# Reshaping a minibinder against a bacterial DUF4160 protein

The target is a bacterial DUF4160 domain-containing protein.

Target sequence: MKRGDPYNRGQTFRKQPLLRFLLMPNLSSFYGIKITMNYNDHNPPRIHAEYQDYEAIIMIQTGEVCGQMPKRGLNLIWEWLDLHQSELLENWENARQRKPLNRIDPLP

Starting binder: MYTLDILNKRLYIYKNNEEIARVPMTEKEIERLIYLVYEVLDYAEEGYYEEFEYYRRRFLSFLFYFLYDNGVDEDVIIAIIDELEELIDEL

Predicted starting complex, target first:
Amino acid sequence: MKRGDPYNRGQTFRKQPLLRFLLMPNLSSFYGIKITMNYNDHNPPRIHAEYQDYEAIIMIQTGEVCGQMPKRGLNLIWEWLDLHQSELLENWENARQRKPLNRIDPLP
Amino acid sequence: MYTLDILNKRLYIYKNNEEIARVPMTEKEIERLIYLVYEVLDYAEEGYYEEFEYYRRRFLSFLFYFLYDNGVDEDVIIAIIDELEELIDEL
């Protein structure tokens, strides 16, 4: 309902370092890709992926991508996502409830 | 410099992306820590200065004594708290 508050972008910018410090646990790492999940992210269920200087958000249930990621990285992320979708959805629900999150095995 | 990951009922401490400590953390302690830091973020965003300062003190005190009680080196704890204070001051 709030329309793009001009100060909202500034507050998001100011929060990001603290979120990265404590609230975006590294669920898995493989082939130079780092997978994190925010404790207080928006639906639908999503993960964040970092590879080199690229960042993307991937929707857990659809594989839809927001952001930028080389095709090689996306293929690896999608392969890993297919293997671990249930574990990711469990972590997503635990994050909403402020419950412990669990590490997930890397892509072999 | 420092980051903290809370996973597998443990708090992991990283310095320059290298794990330097890991300590057990109960579900209640995890819930409490996450609650406190989000109260800090929420009250900073809303501009409620008294509540922001209250939760800031509660968050930093909780984290300090949790780490101290779990045997983390005090110099490491102070460095972590200093970095957190800088990040919170930017809110």

All structures and binding outcomes described here are computed predictions, not experimental measurements.

## The loop after strand 1 and the helices

The first variant changes binder Asn8 to Gln, Ile80 to Tyr and Glu83 to Ile. What this produces is far weaker predicted binding than the baseline, the best design so far, which remains the starting binder.

In the baseline, Asn8 hydrogen-bonds to the backbone of target Leu101 and Arg103. On helix 3, Ile80 rests against target Phe21, which Glu83 only grazes. The variant cannot be placed reliably on the target, so its contacts offer no explanation.

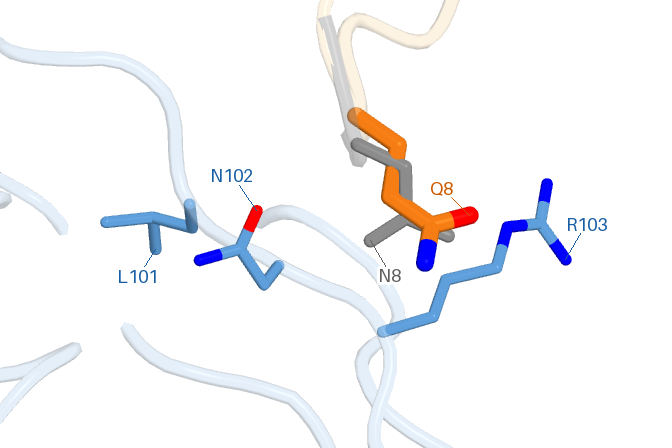
Binder Asn8 to Gln beside target Leu101, Asn102 and Arg103, with the old side chain gray, the new one orange and target residues blue. Dashes in these pictures mark polar contacts in a single prediction; the text counts only contacts that most of the models share.

The binder with Glu27 changed to Ile is expected to bind about as avidly as the baseline, which is kept. Either side chain on helix 1 lies against target Pro100, suggesting that this contact needs no charge.

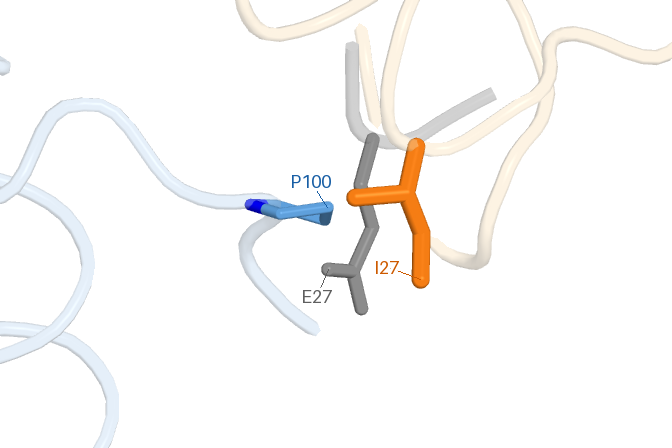
Binder Glu27 to Ile beside target Pro100.

Here changing Tyr2 to Lys, Lys9 to Gly and Tyr38 to Phe lowers predicted binding, and none is kept. Lys2 still touches target Phe21 and adds hydrogen bonds to the target backbone, but Gly9, lacking a side chain, loses target Pro100. Phe38 trades target Leu19 for Arg98. The binder shifts, and its Leu4 loses a backbone hydrogen bond to target Phe21, a possible cost that cannot be pinned on one change.

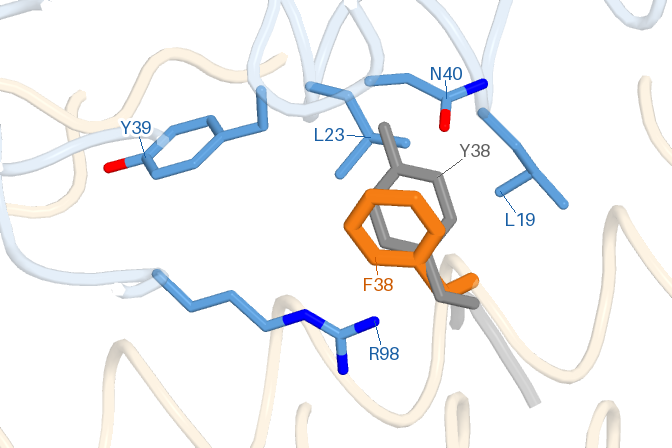
Binder Tyr38 to Phe among target Leu19, Leu23, Tyr39, Asn40 and Arg98.

Change Leu91 to Trp and the design ends up a weaker binder in the prediction, so Leu stays. This terminal residue originally leans on target Lys15, whereas Trp91 makes a backbone hydrogen bond to target Arg9. The bulky ring may dislodge the binder, since strand 1 loses contacts with target Phe21 and Pro25.

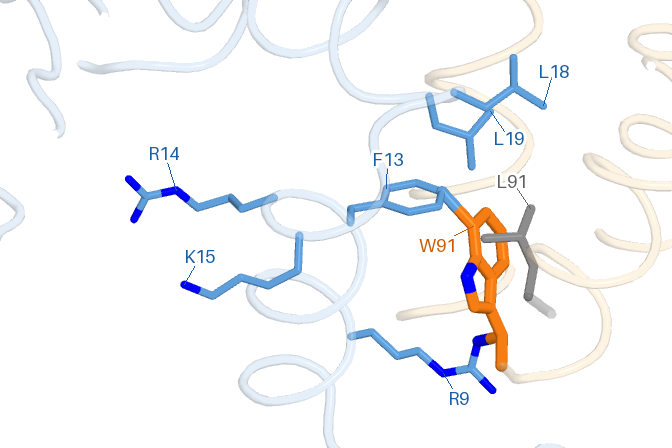
Binder Leu91 to Trp near target Arg9, Phe13, Lys15 and Leu18.

With Asn8 to Asp, Glu31 to Ser and Phe59 to Trp, computed binding stays about level, and the baseline stands. Asp8 preserves the contacts of Asn8, Ser31 hydrogen-bonds to the backbone of target Arg98, and the larger Trp59 reaches target Leu18 as well as Leu22. Binder Tyr2, Val37 and Tyr38 each lose a hydrophobic contact, perhaps cancelling the gains.

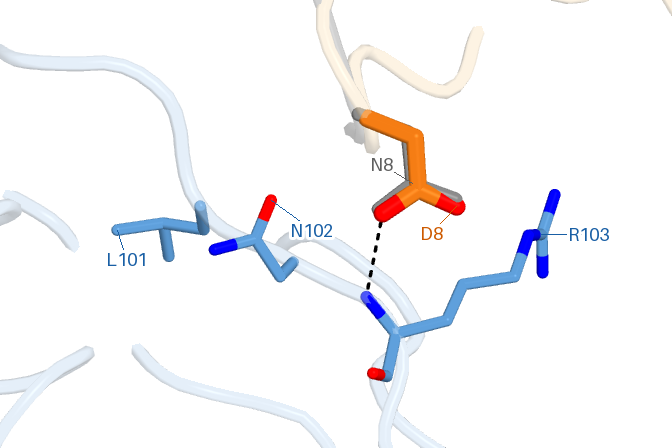
Binder Asn8 to Asp beside target Leu101, Asn102 and Arg103.

## Along strand 1

What changing Asp5 to Leu produces is far weaker predicted binding, and it is discarded. Asp5 sits against target Pro25 and hydrogen-bonds to the backbone of target Asn26. The variant has no dependable bound structure, but a leucine side chain cannot make that bond, a plausible reason for the loss.

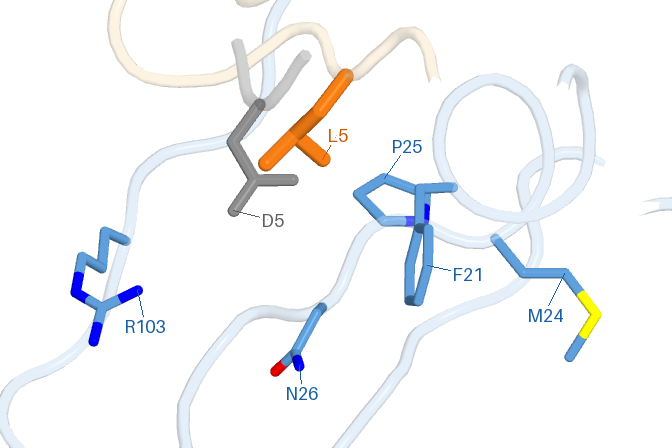
Binder Asp5 to Leu near target Met24, Pro25 and Asn26.

The binder with Leu7 changed to Glu is predicted to bind about as avidly as the baseline, so Leu remains. Leu7 nestles among target Pro25, Leu101 and Arg103, while Glu7 keeps only Arg103, forming a salt bridge. The binder shifts and its Asp5 also pairs with that arginine. These charge pairs may offset the lost packing and the lost backbone bond from binder Leu4 to target Phe21.

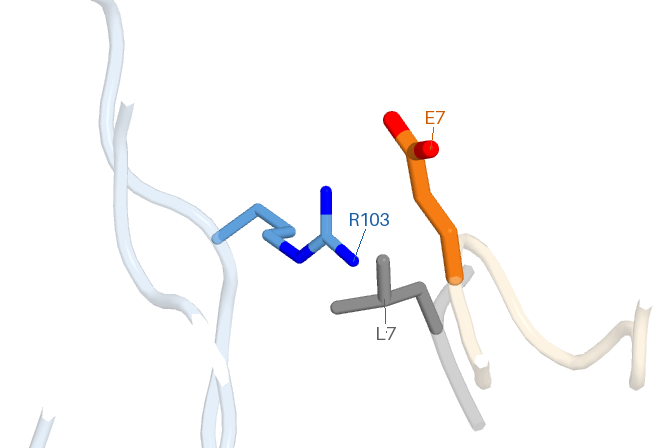
Binder Leu7 to Glu beside target Arg103, with the old binder laid onto the new pose.

Here changing Asp5 to Glu, Tyr12 to Phe and Leu91 to Ile lowers modelled binding, and the baseline is retained. The longer Glu5 still bonds to target Asn26 but touches target Phe21 instead of Pro25. On strand 2, Phe12 loses the tyrosine's contact with target Arg103, while Ile91 moves from target Lys15 to Arg9 and Phe13. The binder shifts and its Leu4 leaves target Phe21, though no single change can be blamed.

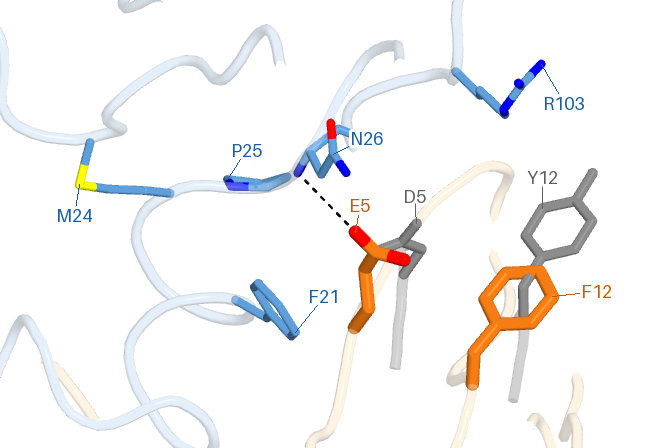
Binder Asp5 to Glu and Tyr12 to Phe near target Phe21, Pro25, Asn26 and Arg103.

## Helix 1 and its neighbors

Change Leu33 to Ile and the design is expected to bind much like the baseline, which stays. Leu33 only brushes target Leu22 and Ile33 has no lasting target contact, so there seems little to lose. Binder Ile6 picks up contacts with target Leu22 and Tyr39, without evident benefit.

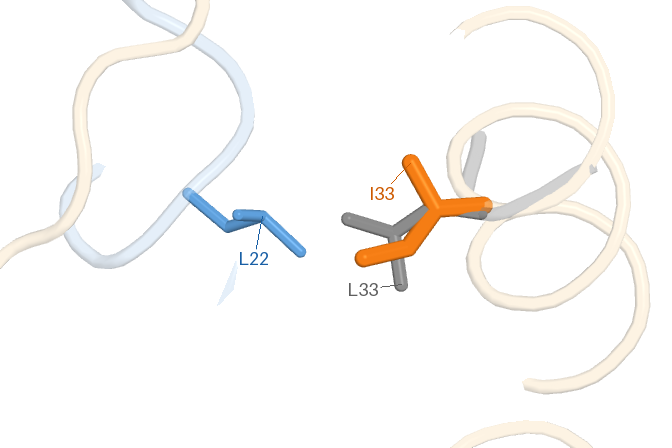
Binder Leu33 to Ile near target Leu22.

With Val37 to Tyr, predicted binding goes down, and Val is kept. Valine fits against a hydrophobic cluster of target Leu18, Leu22 and Leu23. Tyrosine retains these neighbors and adds a hydrogen bond to the backbone of target Leu18, but the binder moves, pulling its Tyr2 off target Phe21 and its Asp5 off target Pro25 and Asn26. The ring is probably too large, gaining a local bond at the expense of contacts elsewhere.

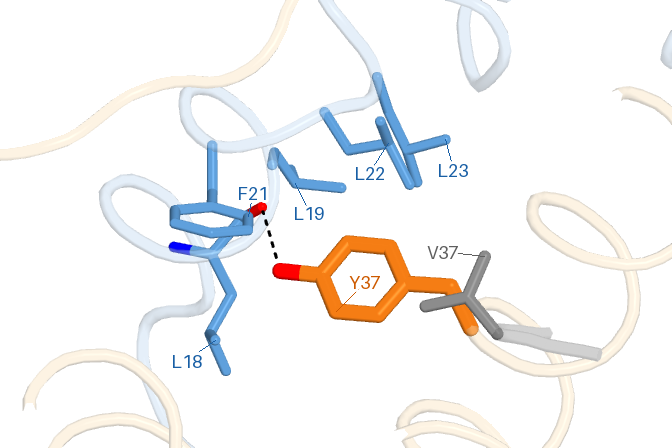
Binder Val37 to Tyr among target Leu18, Leu22 and Leu23.

What Leu7 to Glu, Glu45 to Lys and Leu87 to Met produce together is weaker computed binding, so they are dropped. The binder sits differently, with Glu7 again pairing with target Arg103. Lys45 loses the salt bridge to target Lys15, and Met87 leaves target Pro17, Leu18 and Phe21 for Gln16. Since Glu7 alone is about neutral, the charge reversal and the lost helix 3 packing are the likelier causes.

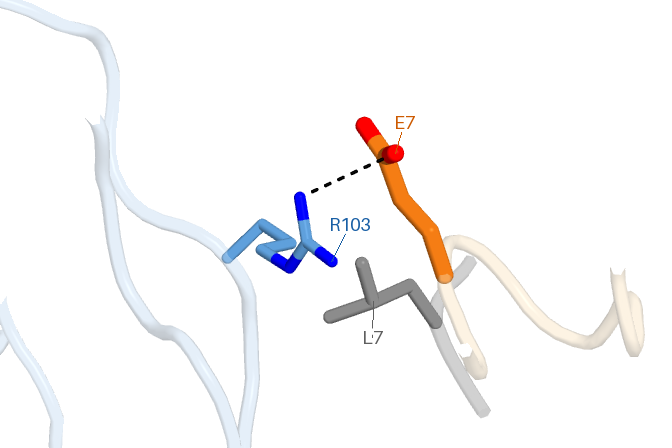
Binder Leu7 to Glu beside target Arg103, with the old binder superimposed on the new pose.

The binder with Asp5 to Glu, Leu41 to Phe and Glu83 to Arg is expected to bind less avidly than the baseline, and is set aside. Glu5 keeps the contacts of Asp5. Phe41 exchanges target Lys15 and Leu18 for Phe13, Gln16 and Leu19, and Arg83 reaches target Leu18. The backbone bond of binder Leu4 slips from target Phe21 to Leu22, perhaps a less favorable alignment.

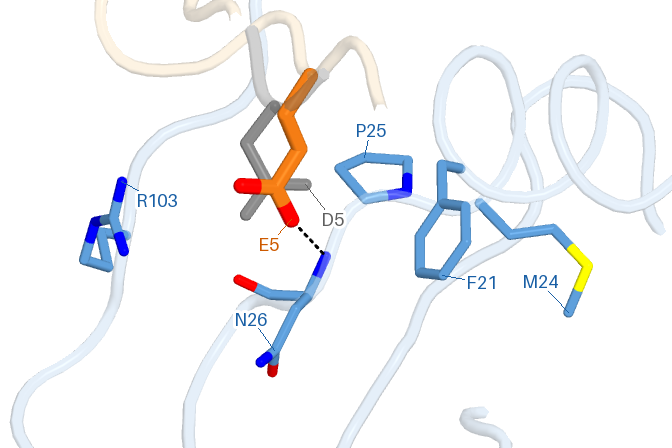
Binder Asp5 to Glu near target Phe21, Pro25 and Asn26.

Here changing Tyr38 to Leu raises predicted binding greatly, and this variant becomes the baseline. Tyr38 touches target Leu19, Leu23, Tyr39 and Asn40, whereas Leu38 touches target Leu23, Asn40 and Arg98. Binder Ile34 now reaches target Leu23, Leu7 reaches target Asn26, and Phe52 reaches target Met1. A smaller, nonaromatic hydrophobic side chain may let helix 1 settle more snugly. The earlier Phe38 also reaches target Arg98, but its accompanying changes prevent a clean comparison.

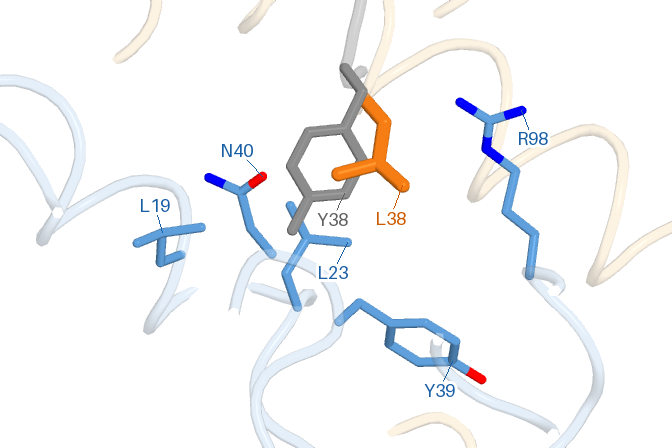
Binder Tyr38 to Leu among target Leu19, Leu23, Tyr39, Asn40 and Arg98.

## Strand 1 and the target loop from Arg98 to Arg103

Change Asn8 to Glu and the design ends up a stronger predicted binder, so Glu8 joins Leu38 in the baseline. Glu8 preserves the hydrogen bonds to the backbone of target Leu101 and Arg103 and adds contact with target Asn102, although some contacts fade elsewhere, including binder Leu38 with target Leu23. Length and negative charge together may suit this basic loop. Gln and Asp each offer only one of these, but neither is tested alone.

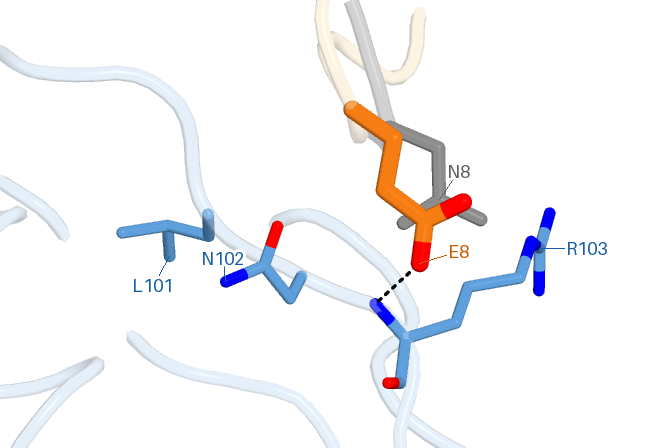
Binder Asn8 to Glu beside target Leu101, Asn102 and Arg103.

With Leu4 to Val, Tyr35 to Ser and Glu39 to Asp, modelled binding roughly stays put, as does the baseline. Val4 retains the backbone bond to target Phe21 and the packing against target Phe21 and Leu22. Ser35 adds a hydrogen bond to target Arg98, which Tyr35 only lies against, and neither acid at binder position 39 engages the target steadily. A new salt bridge from binder Glu45 to target Arg3 brings no evident net gain.

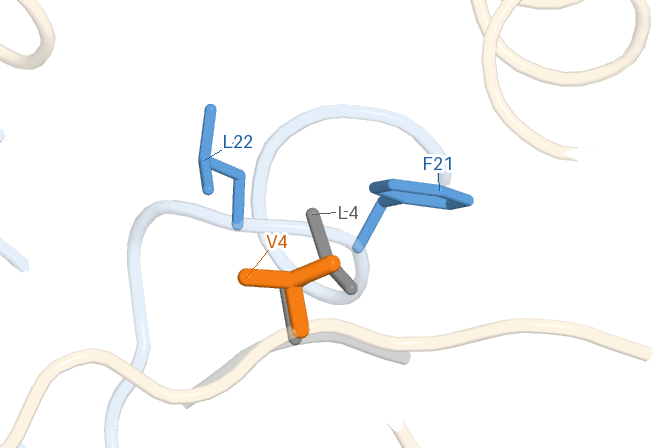
Binder Leu4 to Val beside target Phe21 and Leu22.

What Ile6 to Pro, Glu31 to Thr and Tyr35 to Ser produce is tighter predicted binding, and all three enter the baseline. Pro6 touches target Leu22 as Ile6 does, and its ring may stiffen the strand. Thr31 keeps contact with target Arg98 and adds a hydrogen bond to its backbone. Ser35 largely withdraws from that arginine, possibly making room for the salt bridge that binder Glu39 now forms with it. The credit belongs to the combination.

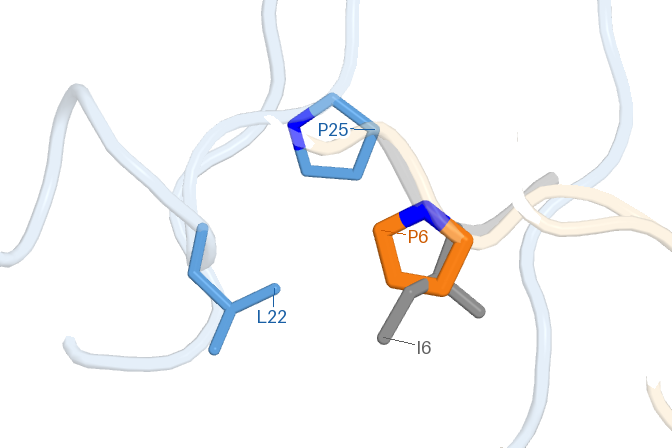
Binder Ile6 to Pro beside target Leu22 and Pro25.

The binder with Tyr2 to Phe, Leu4 to Val and Leu7 to Val is expected to bind far less avidly than the baseline, and is not kept. Phe2 moves from target Phe21 to Leu18, Val4 loses target Phe21, and the shorter Val7 misses target Pro25. As the binder shifts, its Asp5 and Glu8 lose their hydrogen bonds to target Asn26 and Leu101, respectively. Val4 is tolerated in an earlier variant, so trimming several strand residues at once may be the problem.

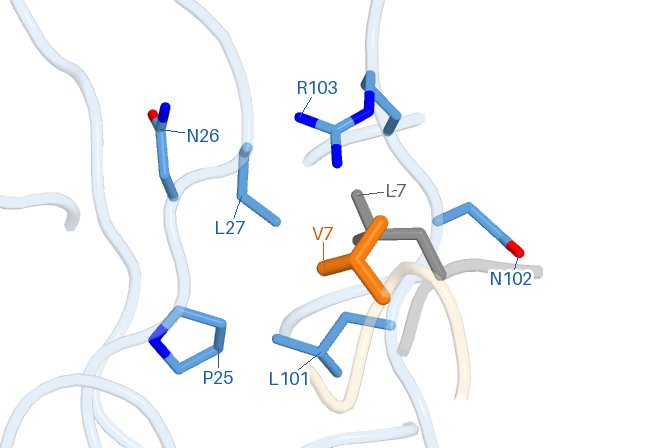
Binder Leu7 to Val near target Pro25, Leu101 and Arg103.

## The whole interface

The best design carries Ile6 to Pro, Asn8 to Glu, Glu31 to Thr, Tyr35 to Ser and Tyr38 to Leu. It is predicted to bind far better than the starting binder, with a confidently modelled interface.

Final binder: MYTLDPLEKRLYIYKNNEEIARVPMTEKEITRLISLVLEVLDYAEEGYYEEFEYYRRRFLSFLFYFLYDNGVDEDVIIAIIDELEELIDEL

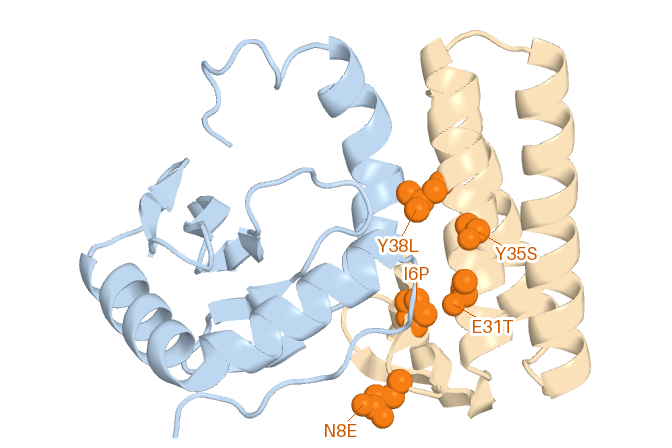
The final complex, with the target pale blue, the binder pale orange and side chains that differ from the start as orange spheres.

The predictions favor a binder that covers target Leu18, Phe21, Leu22 and Leu23 with well-fitted hydrophobic side chains, notably Leu4, a compact Val37, Leu rather than Tyr at 38, Leu41, and Ile80, Leu84 and Leu87 on helix 3. They also favor hydrogen bonds to the target backbone, from the main chain of binder position 4 and from Asp5 and Glu8, with Leu7 bridging target Pro25 and Leu101. Acidic or small polar residues appear to suit the basic surroundings: binder Thr31 and Glu39 at target Arg98, and binder Glu45 at target Lys15.

The predictions disfavor Leu at binder position 5 and large aromatic rings at 37 or 91. Less certainly, they argue against reversing the charge at 45 or trimming several strand 1 side chains together. A new contact seems to bring no gain when it pulls strand 1 out of place along target Phe21 to Asn26.